# Mutating a nanobody against a bacterial DUF3782 domain-containing protein

Target, a DUF3782 domain-containing protein: MATTSEDVWRLLAELATAQAELTAAQKETDKQLKETDLLLKEVSQQQKENAQQIKETDRQQKKTDKQLKELGQQIGGLGAKFGSFTEGLALPSMETILRQRFGMEVVSPSVRVSKNGQHLEIDVLAYTNGELNTAYIVEVKSHAREESITQLKSILQRFRRFFSEHKDKKLYGILAAVDLSPELREKILQEGLYVARIHDQVFELDIPDNFQPQPY

Starting nanobody, numbered sequentially along its chain: QVQLQESGGGLVAAGGSLRLSCAASGNSISNYAVGWYRQAPGKERELVASINGEGYAKYADSVKGRFTISRDNAKNTVYLAMASLKPEDTAVYYCAAPRGGGAVPTPGAEKFFDYWGQGTQVTVSS

Co-folded model of the target and the binder:
């Protein structure tokens, strides 16, 4: 069958249209790639700035730690104890909050559990059974950081896999810290986690009037 | 800030009933645990009943079966219904709340309560 010149011109027009559509699609892809590249550069620059801020915060923390150690030596060697200070004070004052304010009947410090080769460590676990059927997980930090939030949330999310007897409990988290920035305090509260801080040698809850804890 | 105001106290004969109200203003208390305390002359203040934001209640042994605590979050109010009243129930009754949500407070939790009402007198005659 001989191909007419009309058939050839029609096929060429179709090819030209297809090429134009491909070119337009390539331009749109290029635009999206350029926009993505700019966003990645902004993120990279922001990460560099964050890293410098973290380094300066670490320098300030080390300077504060040295000053506290020097003061502790003046007061009978308290500086050598700063690393374990919060854990030694946390049990009496935190247990009081857990039992008296929150109504927890069981308070267990230093809970360690292994299941199927996986491990979970909890600084303080508190719970009660019955109608209230609630548990609290407390993590105690000398110096709280954003990683502290991630760690506590990970423990909360993994808890029921390790403690099947508590799977139906309402579950809340408390981050108890000696040193905590106002910005990090707000981030902790935004995650629905309780904040506790040391005042006059005891932990006290540091939450706003209308704080809404999030069950995990 | 939360302000608490008790009402509903008064004089009642033994075996009678009263209902106390704790009205909150300033902020919603829908997520707050609220406790009712009482203090008789010459005695220490004691926790009578408490209720959390979800409605779970606890009672002192001396009032179990006779008192009922409840909440109406739409009215921002917590109630203490008192039945089968005895002369030993004579006291000033206070409502109190800590900041934020949480589980139901227990006896000895007074130091964690930031907000207290001014009290309402309940007198039970023999």
């Amino acid at each position: 069958m001989a191909t007419t010149s009309e058939d050839v011109w029609r096929l060429l027009a179709e090819l030209a249209t297809a090429q134009a559509e491909l070119t337009a699609a390539q331009k749109e892809t290029d635009k999206q790639l350029k926009e993505t590249d700019l966003l990645l550069k902004e993120v990279s620059q922001q990460q560099k700035e964050n890293a410098q801020q973290i380094k300066e915060t670490d320098r300030q923390q080390k300077k504060t730690d040295k000053q506290l150690k020097e003061l502790g030596q003046q007061i009978g060697g308290l500086g050598a104890k700063f690393g374990s200070f919060t854990e030694g004070l946390a049990l009496p004052s935190m247990e009081t909050i857990l039992r008296q304010r929150f109504g927890m009947e069981v308070v267990s410090p230093s809970v360690r559990v292994s299941k199927n080769g996986q491990h979970l460590e909890i600084d303080v676990l508190a719970y009660t059974n019955g109608e209230l059927n609630t548990a609290y997980i407390v993590e105690v930090k000398s110096h709280a950081r954003e990683e502290s939030i991630t760690q506590l949330k990970s423990i909360l999310q993994r808890f029921r896999r390790f403690f099947s007897e508590h799977k139906d409990k309402k579950l809340y988290g408390i981050l108890a810290a000696v040193d905590l920035s106002p910005e990090l305090r707000e981030k902790i509260l935004q995650e629905g986690l309780y904040v506790a801080r040391i005042h006059d040698q005891v932990f006290e809850l540091d939450i706003p009037d209308n704080f809404q804890p999030q069950p995990y | 800030q939360v302000q608490l105001q008790e009402s509903g106290g008064g004089l009642v004969a033994a075996g009678g009933s009263l209902r106390l109200s704790c009205a909150a203003s300033g902020n919603s208390i829908s997520n707050y645990a609220v406790g009712w305390y009482r203090q008789a002359p010459g005695k220490e203040r004691e926790l009578v009943a408490s209720i959390n934001g979800e409605g779970y209640a606890k009672y002192a042994d001396s009032v179990k079966g006779r008192f009922t605590i409840s909440r109406d979050n739409a009215k921002n109010t917590v109630y203490l219904a008192m039945a089968s009243l005895k002369p030993e129930d004579t006291a000033v009754y206070y409502c109190a709340a800590p900041r934020g949500g949480g589980a139901v407070p227990t006896p000895g939790a007074e130091k964690f309560f930031d907000y207290w009402g001014q009290g309402t007198q309940v007198t039970v005659s023999s």

All structures and binding outcomes here were computed, and none was measured.

## 1. Y32I+A103V+F112Y

Binder Tyr32 hydrogen-bonded to the backbone of target Asp209, Ala103 rested on target Leu132, and Phe112 lay against target Thr96, Ile97, Gln100 and Arg101. The Y32I+A103V+F112Y variant's predicted grip was looser than before, leaving the starting design as the incumbent. No reliable pose emerged to show which mutation was responsible.

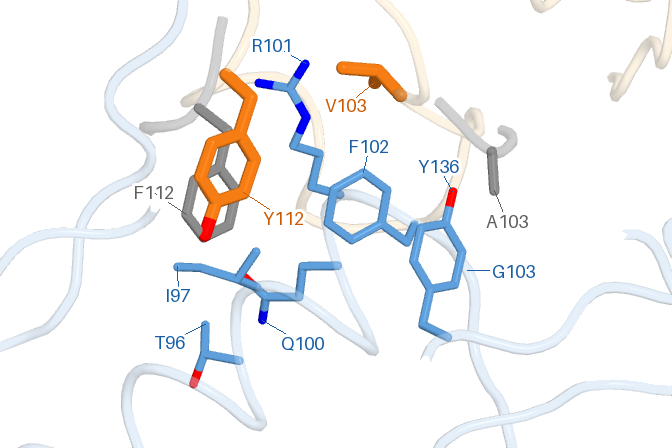
F112Y and A103V near target Thr96, Ile97, Gln100, Arg101 and Phe102, with old side chains gray, new ones orange and target residues blue. Only one of the repeated predictions is pictured each time, with dashes for its possible hydrogen bonds; the text counts only contacts that most of the models share.

## 2. P107E

Binder Pro107 only grazed target Gln100. Once P107E was made, the binder was expected to grip more tightly, and it became the incumbent. Glu107 was just as peripheral, and binder Gln1 lost its hydrogen bond to target Asp209, so the contacts did not explain the gain.

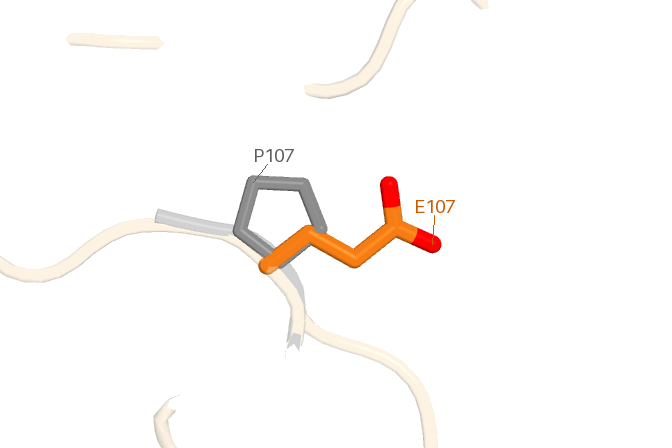
P107E, with no target residue near enough to draw.

## 3. P98L

Binder Pro98, in CDR3, rested against target Arg101. Modelling of P98L indicated greatly improved binding, and the mutation was kept. Leu98 met the same arginine, while binder Gln1 regained its bond to target Asp209 and binder Asn31 settled against target Asn210. Leucine may have better covered the arginine's aliphatic stem, or freed a backbone that proline had constrained.

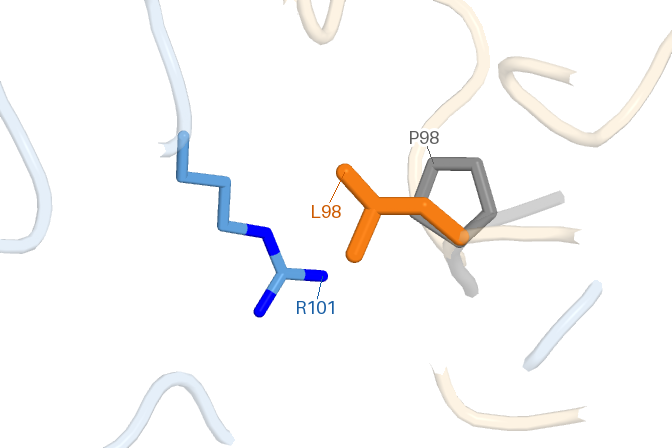
P98L beside target Arg101.

## 4. N27D+T106I+Y115L

Binder Asn27 skimmed target Asp209, which Tyr115 both leaned on and hydrogen-bonded. Binder Thr106 bonded to the backbone of target Arg99 and Gln100. Together, the mutations yielded a far looser predicted binder and were discarded.

Ile106 touched both target residues but kept only the backbone-to-backbone bond, Leu115 lost steady contact, and Asp27 stayed marginal. Removing two bonding hydroxyls was a plausible cause, though their effects could not be separated.

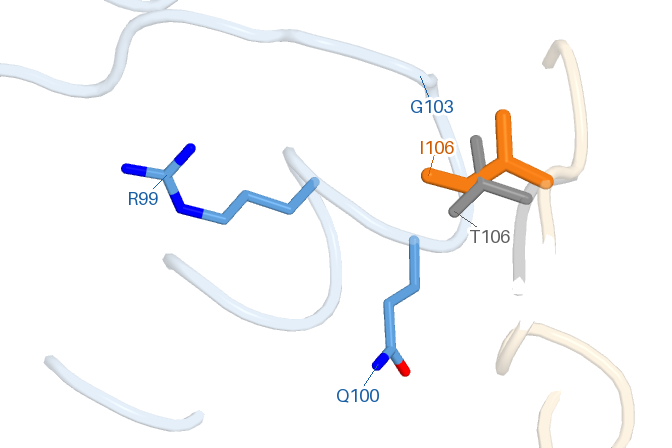
T106I with target Arg99, Gln100 and Gly103.

## 5. F112V

Binder Phe112 covered a helical patch formed by target Thr96, Ile97, Gln100 and Arg101. F112V rendered the binder far less potent in the prediction, and the incumbent stood. Val112 scarcely reached Gln100 and Arg101, and binder Lys111 lost its hydrogen bond to Gln100. Valine was apparently too short to replace the ring's broad surface.

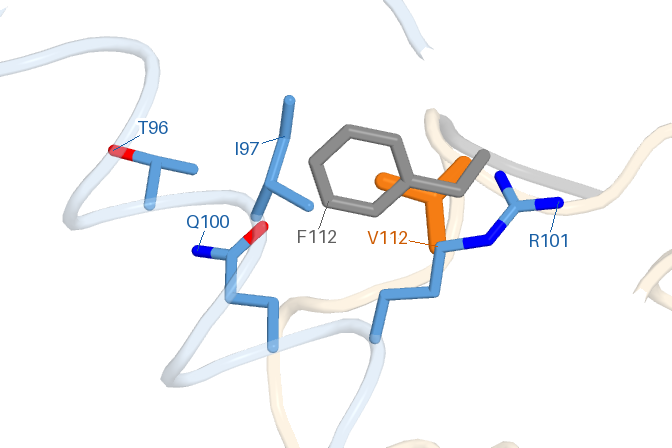
F112V against target Thr96, Ile97, Gln100 and Arg101.

## 6. P105N+T106N+A109Y

Around target Gln100, binder Pro105 made glancing contact, Thr106 bonded to the backbone and Ala109 fitted closely. The variant's computed grip was much looser than the incumbent's.

The pose shifted: Asn105 bonded to the backbone of target Arg99 and Tyr109 met target Gln100 and Arg101, but Asn106 disengaged and binder Val104 lost a backbone bond to Arg101. The new contacts probably did not repay the disruption of the loop.

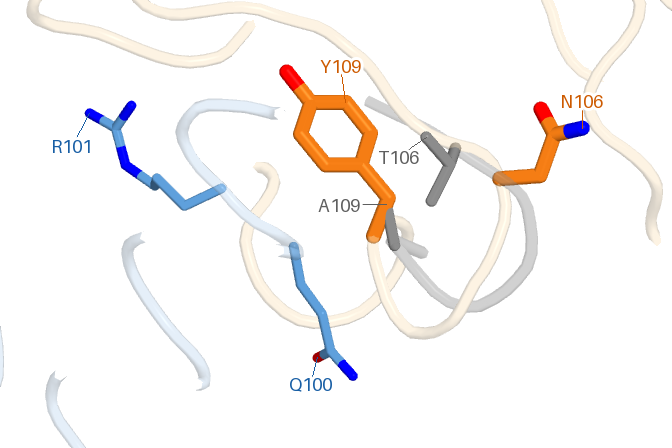
T106N and A109Y near target Gln100 and Arg101, with the old binder superposed on the new pose.

## 7. N27K

Binder Asn27, in CDR1, brushed target Asp209. With N27K made, the binder was predicted to grip more loosely than the incumbent. Lys27 formed a salt bridge with Asp209, but binder Gln1 lost its bond there and Asn31 left target Asn210. A peripheral ion pair competes with water, and this one may have been worth less than the lost contacts.

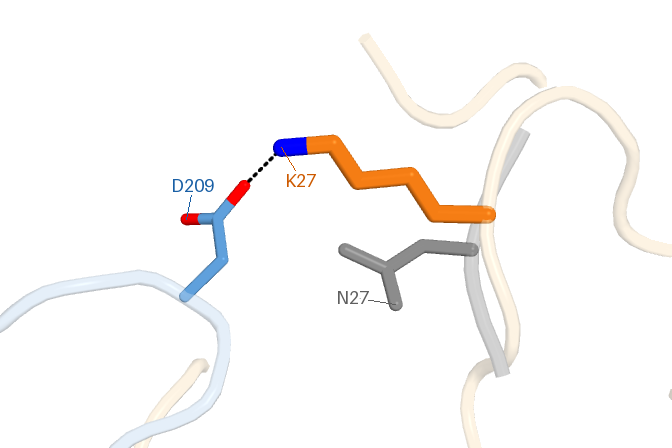
N27K beside target Asp209, with the old binder superposed on the new pose.

## 8. Y115S

Binder Tyr115 lay against target Asp209 and hydrogen-bonded to it. The computed result for Y115S was impaired binding, so tyrosine stayed. Ser115 made no lasting contact, suggesting that a hydroxyl helped only when a long side chain carried it to the carboxylate.

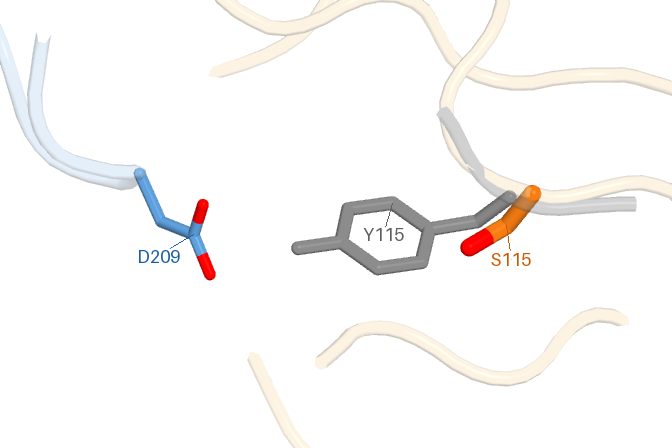
Y115S beside target Asp209.

## 9. N31S+G100A+G108R

Binder Asn31 touched target Asn210 and hydrogen-bonded to Gln212, while binder Gly100 and Gly108 grazed target Ile207 and Gln100, respectively. Applied to the incumbent, these mutations yielded a looser modelled binder.

Ser31 and Ala100 made only faint contacts. Arg108 lay against target Gln100, but binder Ala109 lost its contact there and Thr106 its bond to target Arg99. Either the shortening at position 31 or the CDR3 disturbance could have been responsible.

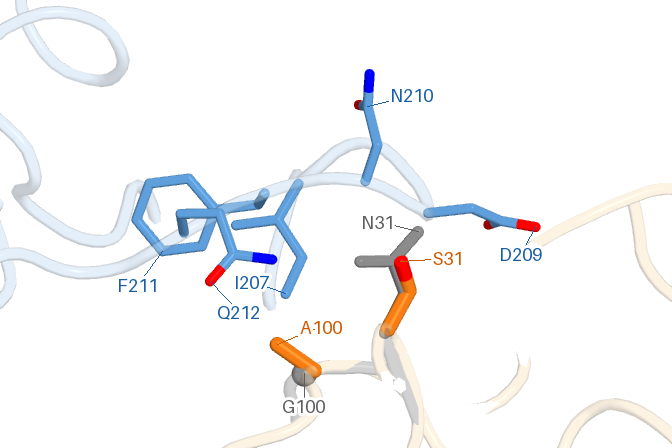
N31S and G100A near target Ile207, Asn210, Phe211 and Gln212, with the old binder superposed on the new pose.

## 10. A109I

Binder Ala109 sat against target Gln100. A109I was predicted to render the binder much less potent and was dropped. Ile109 still touched Gln100, but binder Val104, Thr106 and Lys111 lost hydrogen bonds to target Gly103, Arg99 and Gln100, respectively. The extra bulk probably pried the loop away, as tyrosine may have done in variant 6.

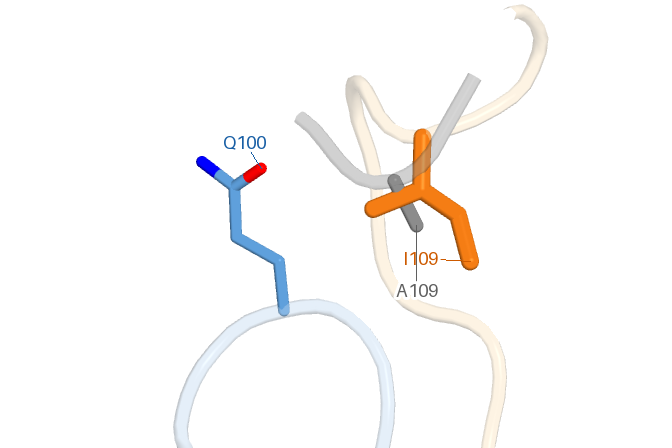
A109I beside target Gln100.

## 11. Y32F+A57T+G102N

Binder Tyr32 touched and hydrogen-bonded to target Asp209, Ala57 had no stable contact, and Gly102 hardly reached target Tyr136 and Tyr194. The variant's predicted grip was tighter than before, and all three mutations were carried forward.

Asn102 hydrogen-bonded to both target tyrosines and nestled against target Tyr172, Tyr194 and Pro213. Phe32 stayed on Asp209 without the bond, and Thr57 remained uninvolved. An amide among tyrosine hydroxyls was a plausible benefit, but no variant isolated it.

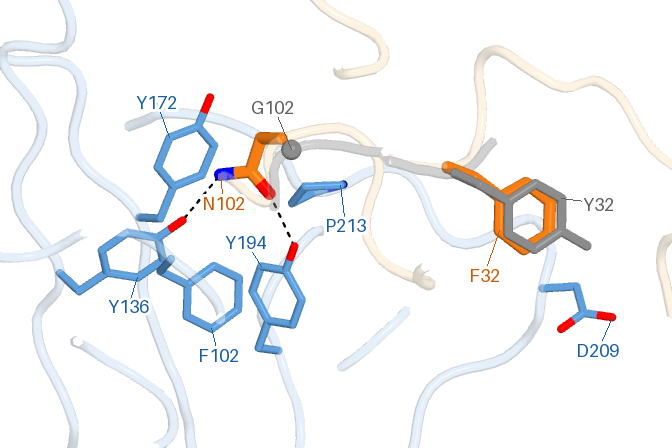
G102N and Y32F with target Tyr136, Tyr172, Tyr194, Asp209 and Pro213.

## 12. N27L+N102K+Y115F

Binder Asn27 skirted target Asp209 and Asn210, Asn102 bonded to target Tyr136 and Tyr194, and Tyr115 bonded to target Asp209. After these mutations, the binder was expected to grip more loosely than the incumbent. Lys102 retained only target Pro213, while Leu27 and Phe115 had no steady partners. The missing amide and hydroxyl bonds may both have contributed.

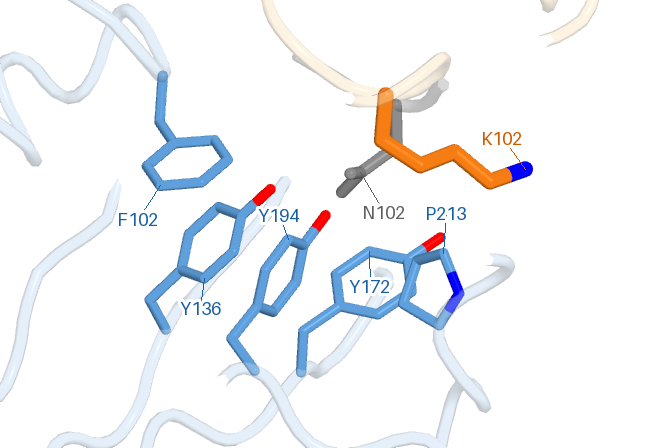
N102K among target Phe102, Tyr136, Tyr172, Tyr194 and Pro213.

## 13. L98P

Binder Leu98 leaned on target Arg101. Modelling of the reversion L98P indicated severely impaired binding, so leucine remained. Pro98 made little contact with the arginine, and the binder's Gln1 and Asn31 contacts gained in variant 3 disappeared. This symmetry suggested that leucine also helped seat other parts of the binder.

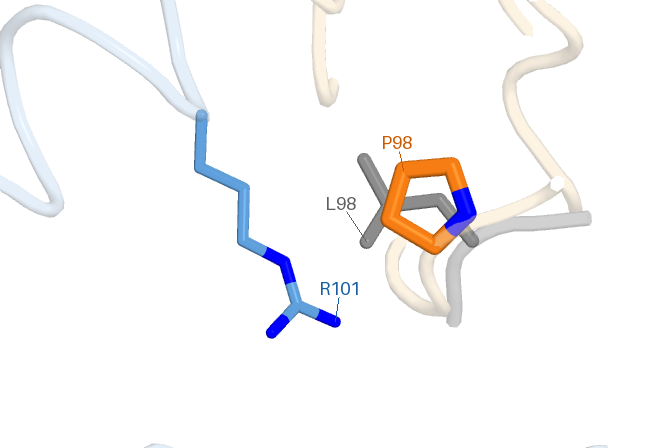
L98P beside target Arg101.

## 14. L98M+N102P+D114G

Binder Leu98 rested on target Arg101, which Asp114 only brushed, and Asn102 engaged the target's tyrosine cluster. The combination yielded a much looser predicted binder than the incumbent.

Met98 still met Arg101, while Gly114 lost contact. Pro102 touched target Tyr172 and Pro213 but formed no hydrogen bonds. That loss, or altered loop geometry from the new proline and glycine, could have explained the decline.

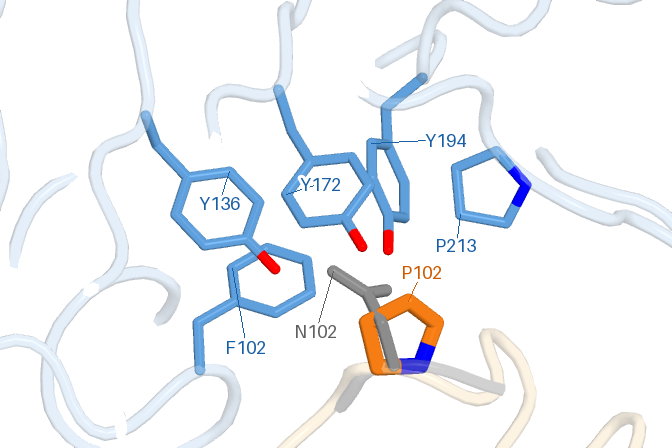
N102P among target Phe102, Tyr136, Tyr172, Tyr194 and Pro213.

## 15. V104T+P105D+G108Q

Binder Val104 paired its backbone with target Arg101 and Gly103 and touched target Leu132. Binder Pro105 and Gly108 lay at the fringe of target Gln100. The mutations rendered the binder far less potent in the model and were rejected.

Thr104 lost the backbone bonds and Asp105 made no stable contact, although Gln108 reached Gln100. A polar group beside leucine, or the loss of proline's rigidity, may have unseated the segment.

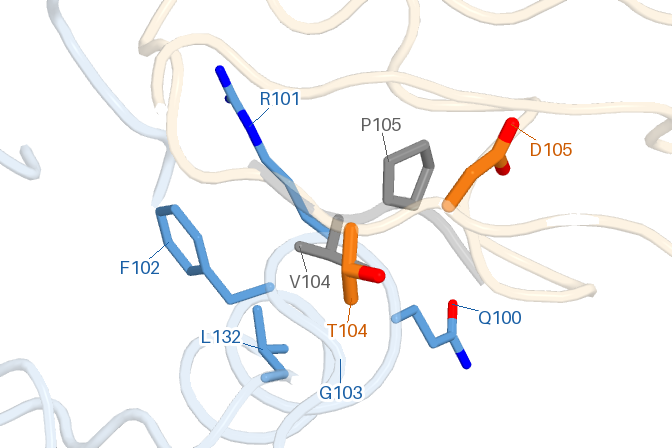
V104T and P105D near target Gln100, Arg101, Phe102, Gly103 and Leu132.

## What the predictions favored

The best design carried Y32F+A57T+P98L+G102N+P107E. It had a confidently modelled interface and was predicted to bind far better than the start.

Final sequence: QVQLQESGGGLVAAGGSLRLSCAASGNSISNFAVGWYRQAPGKERELVASINGEGYTKYADSVKGRFTISRDNAKNTVYLAMASLKPEDTAVYYCAALRGGNAVPTEGAEKFFDYWGQGTQVTVSS

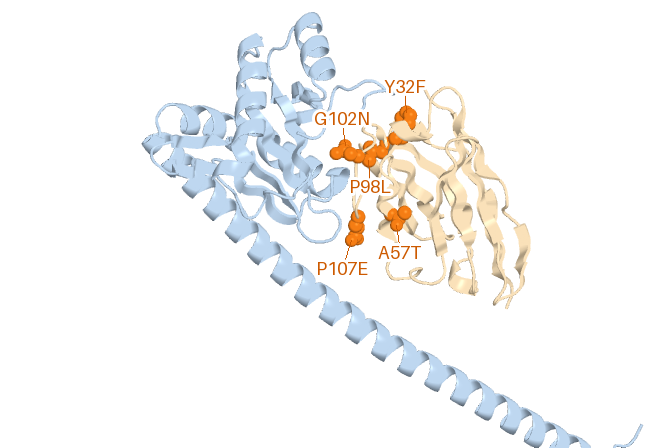
The final complex, with the target pale blue, the binder pale orange and side chains differing from the start as orange spheres.

The predictions favored a CDR3 fitted closely to the target helix around Gln100 and Arg101. Single mutations supported leucine at binder position 98, a broad aromatic ring at 112 and a small alanine at 109. They also supported tyrosine at 115, reaching target Asp209, and glutamate at 107, for no evident structural reason.

Combined mutations suggested, less firmly, keeping binder Asn102 among target Tyr136, Tyr172 and Tyr194, binder Val104 and Thr106 along the target backbone, and binder Asn31 beside target Gln212.

The predictions disfavored proline at binder position 98, shorter side chains at 112 or 115, bulk at 109 and lysine at 27. Added contacts generally did not compensate for disturbing the hydrogen bonds that held CDR3 to the target's backbone.